# Side-chain edits in a nanobody against a bacterial YCII-related domain-containing protein

The starting design is a nanobody (VHH) that sits against a bacterial YCII-related domain-containing protein through CDR3, part of CDR1 and the neighbouring framework. All structures and binding effects described here are computed predictions, not experimental results.

Target sequence: MKYMLLLGADDETPEVDIAAECVAWSADLGARHLLAMGLYPPAEATTVRVRDGEVLVTDGPFAETKEQMGGVSVIECDSADEARKIAATHPWARYGMIEVRQLLG

Starting nanobody: EVQLVESGGGVVQPGGSLRLSCAASGFTLRPLVMYWYRQAAGIERELIASIDDDGSTKYVDSVKGRFTISRDNSENTMYLQMNSLRAEDTGLYYCAAVLGPGPYGFAPFLYWGQGTLVTVSS

Predicted starting complex, target first:
């Protein structure tokens, strides 16, 4: 089963240098770590809708929340319980938050 | 598409030398840190060396004095010069690259290559 780990932050989340820990975490997962990507800040996002054949573009993310997504990882594991345990070992879990969502494929 | 491609692996005798390359393509930002990892059969990947974008390097004890990591930021390529190779250096050598965290502490972008095989045998 595949799970997406949505790495988030808010105004109280500290700036940290965890690059080495993230690489080590990924190396320990090996083939089970399918994807890792960061995102530029939400202020640089744009949202697109099409209504009655018209393309509508607005600045910013479509979800305006206190907690903002900044990166993603995709993992392979056997259960939702295992996915949550794996997420708890991610270095980012100590500083921000990680939302765990199962992928349909 | 962002890719890391290792090359330069091969078969070499003990005491020999090899130079590995890791070419980064499709990157819109220069990697902050690049790493070499290796994986012997039946063992997890182990860190060997790292190099920051300012040229600062780190090595594990088992390769210090024998291996030299370097990078060419103009070509987005990292190298590993391996001298005085030993049988225990045999394994699959991976490069990894981290694009920096955003200015707001978001998790860094992590990319792995597919690996290049180094075999040290007589």
């Amino acid at each position: 089963m595949k799970y997406m780990l949505l790495l988030g932050a808010d105004d109280e989340t500290p700036e940290v240098d965890i690059a080495a820990e993230c690489v080590a975490w990924s190396a320990d997962l090996g083939a089970r770590h399918l994807l890792a990507m960061g995102l530029y800040p939400p202020a640089e996002a744009t949202t697109v809708r099409v209504r009655d054949g018209e393309v509508l573009v607005t600045d910013g993310p479509f979800a305006e929340t206190k907690e903002q997504m900044g990166g993603v990882s995709v993992i392979e594991c056997d259960s939702a319980d295992e996915a949550r345990k794996i997420a708890a070992t991610h270095p980012w879990a100590r500083y921000g938050m990680i939302e765990v969502r199962q992928l349909l494929g | 598409e962002v890719q890391l491609v290792e090359s330069g692996g091969g078969v070499v005798q003990p005491g020999g030398s090899l130079r590995l390359s890791c070419a980064a393509s499709g990157f819109t930002l220069r990697p902050l840190v690049m790493y070499w990892y290796r994986q012997a059969a039946g063992i997890e990947r182990e860190l060997i060396a790292s190099i920051d974008d300012d040229g600062s390097t780190k090595y594990v004890d088992s390769v210090k004095g024998r291996f030299t990591i370097s990078r060419d930021n103009s070509e987005n390529t990292m190298y590993l010069q391996m001298n005085s190779l030993r049988a225990e250096d045999t394994g699959l050598y991976y490069c990894a690259a981290v694009l920096g965290p955003g200015p707001y502490g978001f998790a860094p972008f992590l990319y792995w290559g597919q690996g290049t095989l180094v075999t040290v045998s007589s």

Numbering is sequential along each chain and follows no antibody scheme. Binder Y35, Y37, L110 and W112 gather around V23 on a target helix, and W112 also hydrogen-bonds to target S26. Binder V98 and P108 meet the same helix at A19, while F106 and F109 reach the target's strands. Binder E44 lies near a like charge, target D28.

Each mutant is compared with the baseline, the best design so far. Its edits are carried forward only if it becomes the new baseline.

## Y35L

Leucine replaces the CDR1 tyrosine that rests on target V23. The mutant is predicted to bind more weakly. It has no reliable pose, but the shorter side chain may cover the helix less well.

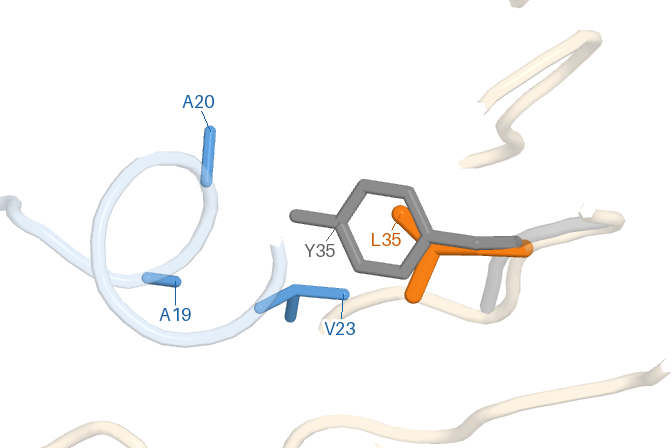
Y35L laid onto the baseline pose, with the old side chain gray, the new one orange, and target A19, A20 and V23 blue. Only one of the repeated predictions is pictured each time, with dashes for its possible hydrogen bonds; the description keeps to bonds found in a majority of the models.

## L110M

Binder L110, also against target V23, becomes methionine. Weaker binding is predicted. The mutant cannot be placed with confidence; possibly a branched leucine fits here better than a flexible, linear chain.

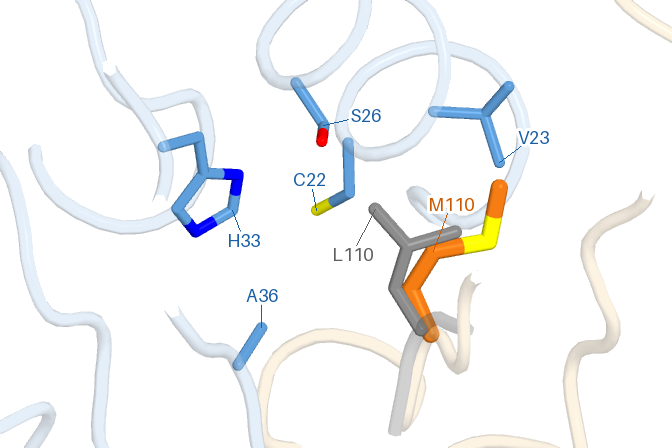
L110M with target C22, V23, S26, H33 and A36.

## Y35F, F106Y and L110H

Two edits alter binder residues touching target V23, Y35 and L110, and the third adds a hydroxyl to F106, which contacts target A9 and G70. This combination is predicted to bind more weakly. No dependable pose emerges. Polar histidine may suit the hydrophobic patch poorly, but its effect is not isolated.

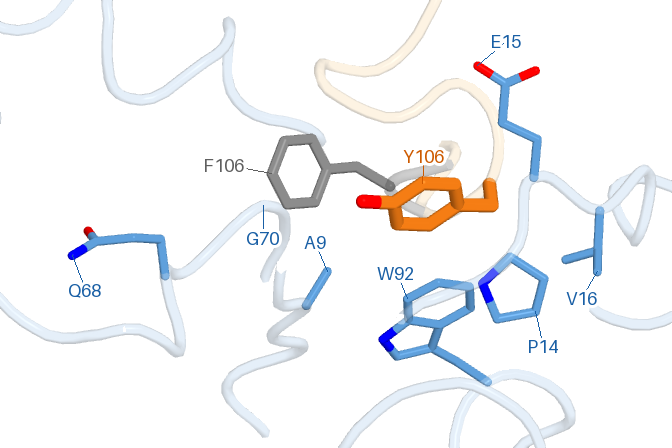
F106Y with target residues including A9, V16, G70 and W92.

## F106M and F109W

Both CDR3 phenylalanines change: F106 lies on target A9 and G70, and F109 on target M37 and G38. The mutant is predicted to bind more tightly and becomes the baseline.

In a shifted pose, M106 contacts target L7, G8, G70 and W92, whereas W109 finds no consistent partner. Binder R45 now meets target A27, P103 meets target G70, and Y104 forms a backbone-to-backbone hydrogen bond with target V16. Methionine's flexibility may let the loop settle against the strands, although either edit could be responsible.

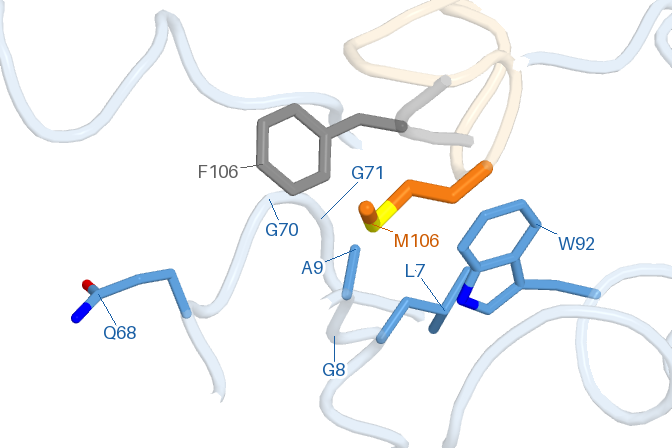
F106M with target residues including L7, G8, G70 and W92.

## P103L and Y104I

Binder P103 touches target L39 and G70, and Y104 touches target A9 and W92 while bonding to the V16 backbone. With leucine and isoleucine in their places, binding is predicted to weaken. The pose moves: L103 meets target Y40 and P41, I104 meets target E15, and M106 leaves target L7 and W92. The new contacts probably fail to replace those lost.

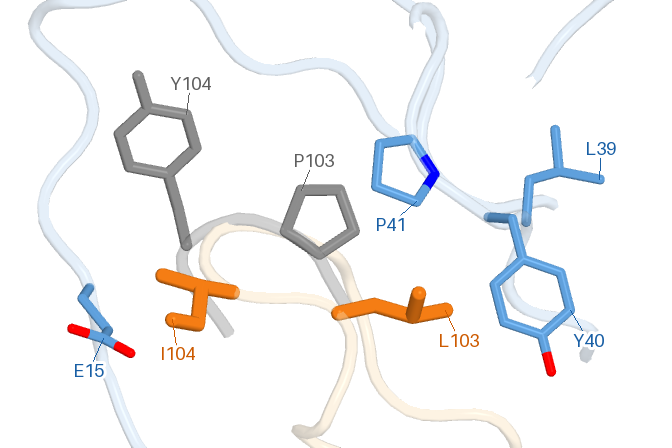
P103L and Y104I with target E15, L39, Y40 and P41, the old binder laid onto the new pose.

## Y35R, M106F and P108S

These edits replace binder Y35, on target V23; M106, on target L7, G8, G70 and W92; and P108, on target A19 and C22. The mutant is predicted to bind far more weakly. Its placement is uncertain. A charge beside V23 and the loss of proline's rigidity are both plausible costs.

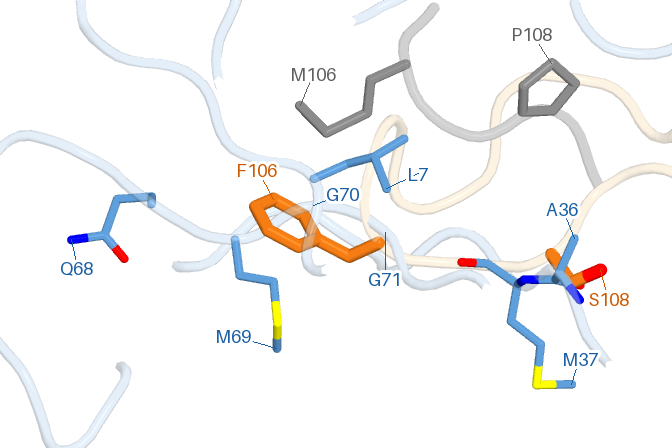
M106F and P108S laid onto the baseline pose, with target residues including L7, M37 and G70.

## Y104R

Arginine replaces binder Y104, which contacts target A9 and W92 and bonds to the V16 backbone. Tighter binding is predicted, and the edit joins the baseline. R104 keeps the A9 contact and the V16 bond, and adds hydrogen bonds to the backbone of target D10 and T13. A long, positively charged hydrogen-bond donor likely suits this acidic loop.

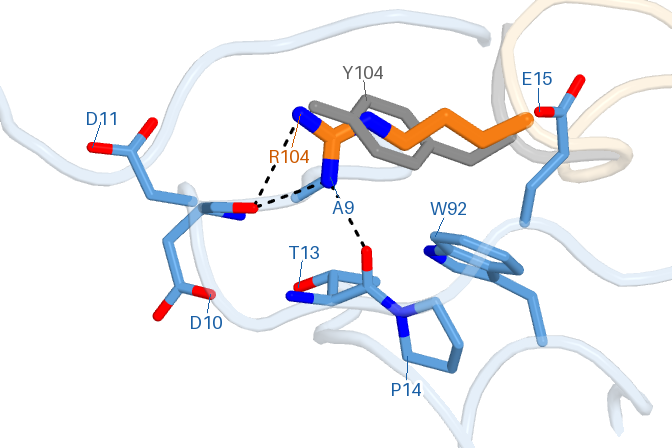
Y104R with target residues including A9, D10, D11 and T13.

## W109N

Binder W109, which has no stable target contact, becomes asparagine. Predicted binding is about the same, so the baseline keeps tryptophan. N109 touches target M37 and hydrogen-bonds to the G38 backbone, while binder A107 gains a backbone bond to target G38 and contact with G71. These bonds may only repay the cost of removing water from polar groups.

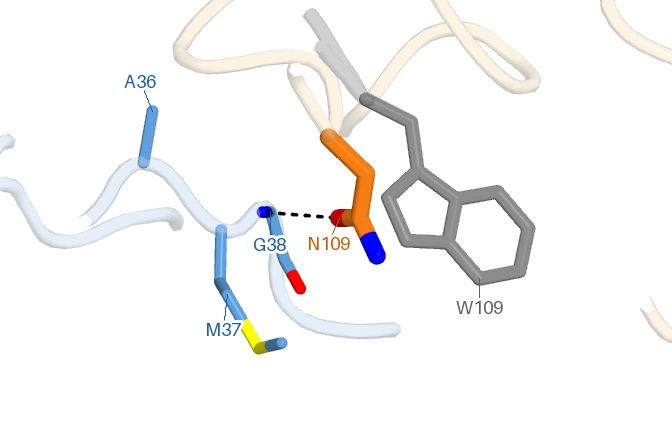
W109N with target A36, M37 and G38.

## G105Y

Tyrosine replaces binder G105, which only grazes target V16 and I18. The mutant is predicted to bind more weakly. In an altered pose, Y105 merely brushes target L39 and P41. Binder V98 gains target V23 and W109 gains target M37, but P103 loses target G70, and R104 loses target A9 and its T13 bond. In this loop, making room for the ring appears to disturb its neighbours.

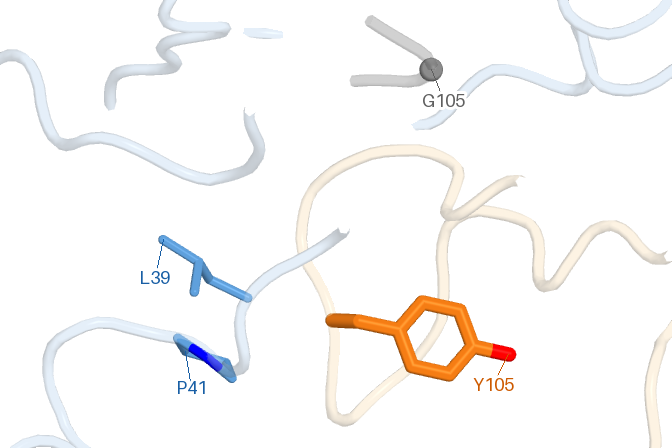
G105Y with target L39 and P41, the old binder laid onto the new pose.

## R104Y and M106F

Binder R104, bonded to target D10, T13 and V16, and M106, on target L7, G8, G70 and W92, revert to their starting residues. The prediction is weaker binding. Y104 moves to target P41 and P42, and F106 contacts target A9, G70 and W92 but not L7. Losing the hydrogen bonds to the acidic loop probably contributes.

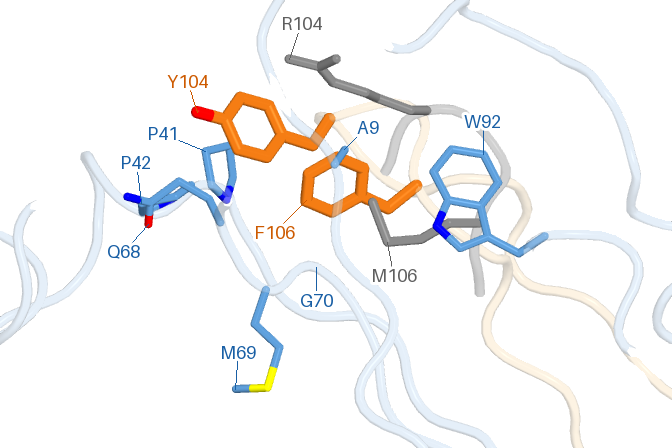
R104Y and M106F with target residues including A9, P41, P42 and W92.

## P103R and M106Y

Binder P103, on target G70, becomes arginine, and M106, against the target's strands and W92, becomes tyrosine. The pair is predicted to bind much more weakly. R103 forms a salt bridge with target D17, but Y106 retains only target G70, and R104 loses target A9 and its bonds to D10 and V16. The salt bridge and new packing elsewhere apparently cannot compensate.

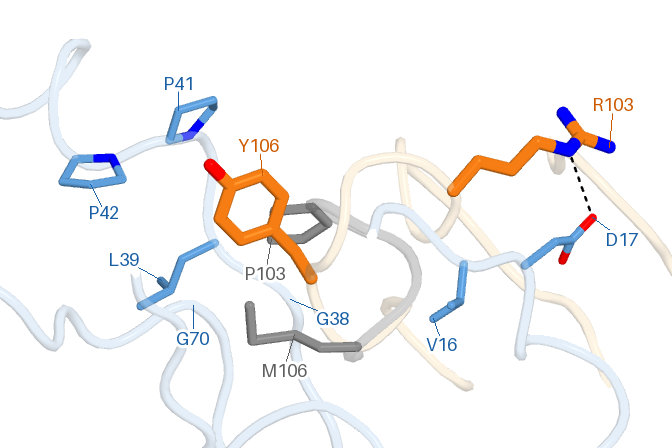
P103R and M106Y with target residues including V16, D17 and G70.

## R104Y and M106Q

Tyrosine replaces binder R104 at the target's acidic loop, and glutamine replaces M106 at its strands. Binding is predicted to be weaker. The pose shifts, putting Y104 on target P41 and P42 and W109 on target G38 and Y40. Q106 keeps target G70 and W92, while A107 takes over target L7. Both the lost loop bonds and glutamine's polarity may matter.

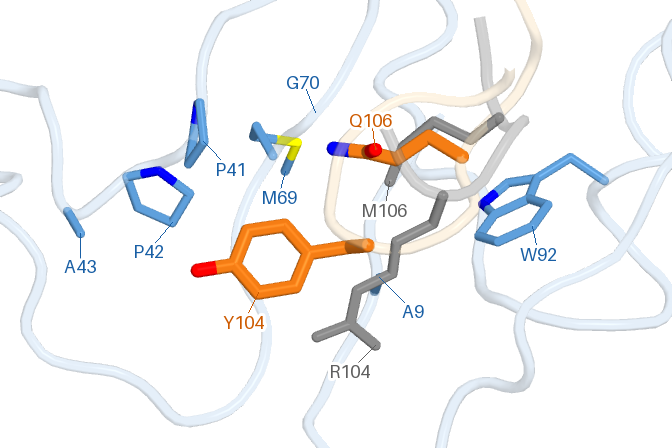
R104Y and M106Q with target residues including P41, P42, G70 and W92.

## P103K, G105Y and W109N

In the baseline, P103 rests on target G70, G105 skims target V16 and I18, and W109 lacks a steady partner. With lysine, tyrosine and asparagine at these positions, the mutant is predicted to bind more tightly and becomes the baseline.

The pose changes, and Y105 lies against target A9, D10, P41, P42 and Q68, hydrogen-bonding to the D10 and D11 backbone and the D11 side chain. N109 touches target M37 and bonds to the G38 backbone, and binder L110 pairs its backbone with target A36. K103 makes only glancing contact, and R104 gives up target A9 and V16. Since neither G105Y nor W109N helps alone, the tyrosine's fit seems to depend on the accompanying edits.

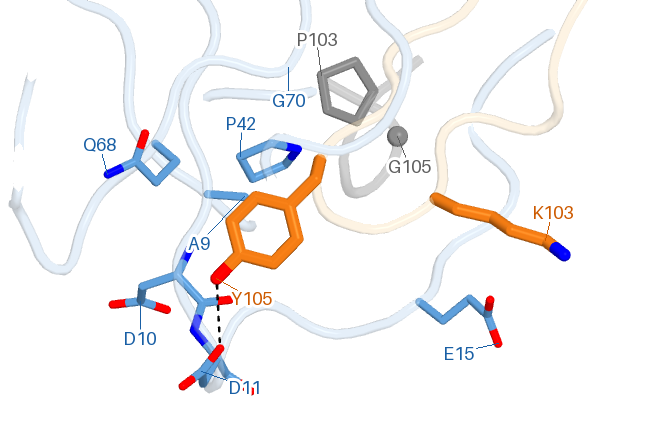
G105Y and P103K with target residues including D10, D11, E15 and Q68, the old binder laid onto the new pose.

## V98L and N109Y

Larger residues replace binder V98, on target A19, and N109, at target M37 and G38. Far weaker binding is predicted. No trustworthy pose is available, so crowding at either site is only a possible cause.

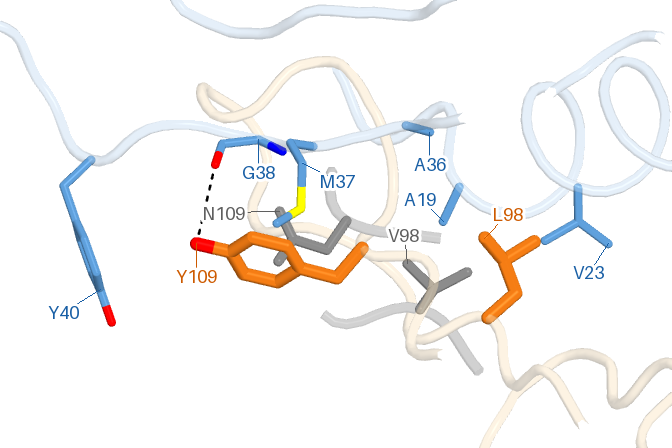
V98L and N109Y with target residues including A19, V23, M37 and G38.

## K103V and N109D

Binder K103, lightly touching target E15, V16 and W92, becomes valine, and N109, bonded to the target G38 backbone, becomes aspartate. The mutant is predicted to bind far more weakly. Its pose is unresolved. Both edits make the binder more negative, which may be unfavourable near an acidic surface, and aspartate lacks asparagine's side-chain donor.

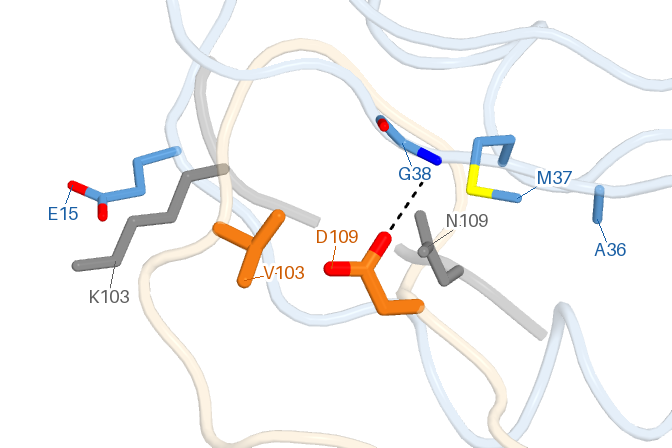
K103V and N109D with target E15, A36, M37 and G38.

## L32Y and L99R

Binder L32 in CDR1 and L99 in CDR3, neither in steady contact with the target, become tyrosine and arginine. Predicted binding is tighter, and both edits are kept. Y32 still has no stable partner, and R99 just grazes target Y40. Elsewhere, V98 gains target V23, M106 gains target P41, and A107 gains target L7. The edited residues' own contacts do not explain the gain, which may reflect loop shape.

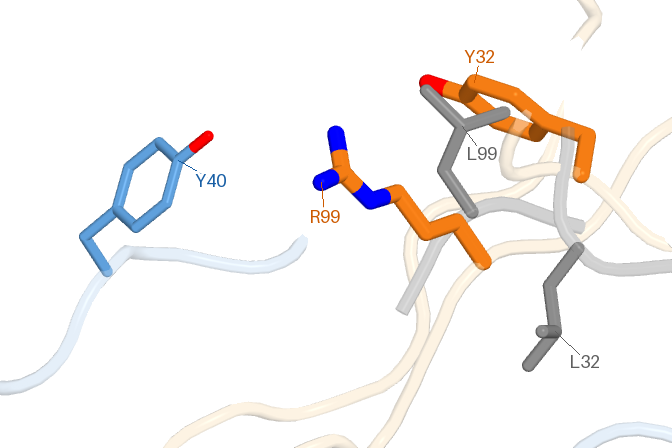
L32Y and L99R with target Y40.

## The resulting design and the target's preferences

The best design overall carries L32Y, L99R, P103K, Y104R, G105Y, F106M and F109N. It is predicted to bind far more tightly than the start, with a confidently modelled interface.

Final nanobody: EVQLVESGGGVVQPGGSLRLSCAASGFTLRPYVMYWYRQAAGIERELIASIDDDGSTKYVDSVKGRFTISRDNSENTMYLQMNSLRAEDTGLYYCAAVRGPGKRYMAPNLYWGQGTLVTVSS

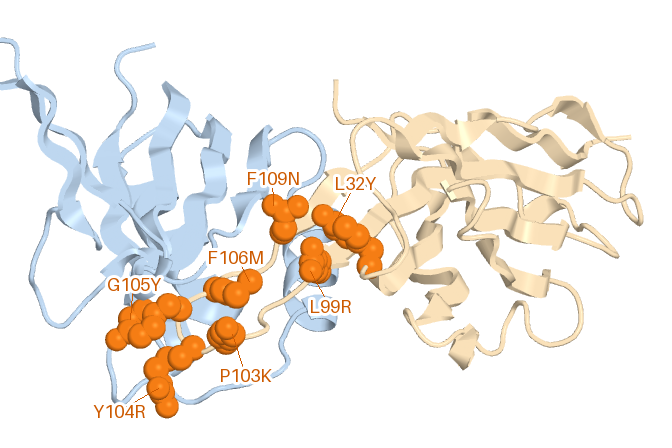
The final complex, with the target pale blue, the binder pale orange, and side chains that differ from the start as orange spheres.

The predictions favor aromatic and aliphatic cover for the target helix around V23, supplied by binder Y35, Y37, V98, L110 and W112. At target D10, D11 and T13, they favor large hydrogen-bonding side chains: arginine at binder position 104 and, when the surrounding loop accommodates it, tyrosine at 105.

Along the strands, binder A107, N109 and L110 bond to the backbone of target G70, G38 and A36, respectively, and P108 rests on target C22 and W92. Flexible, nonpolar methionine appears preferred at binder position 106, though it is never changed alone. Small, neutral asparagine suits 109 in the final loop.

The predictions argue against leucine at binder position 35, methionine at 110, and combinations that put tyrosine or aspartate at 109 or pull R104 away from the acidic loop.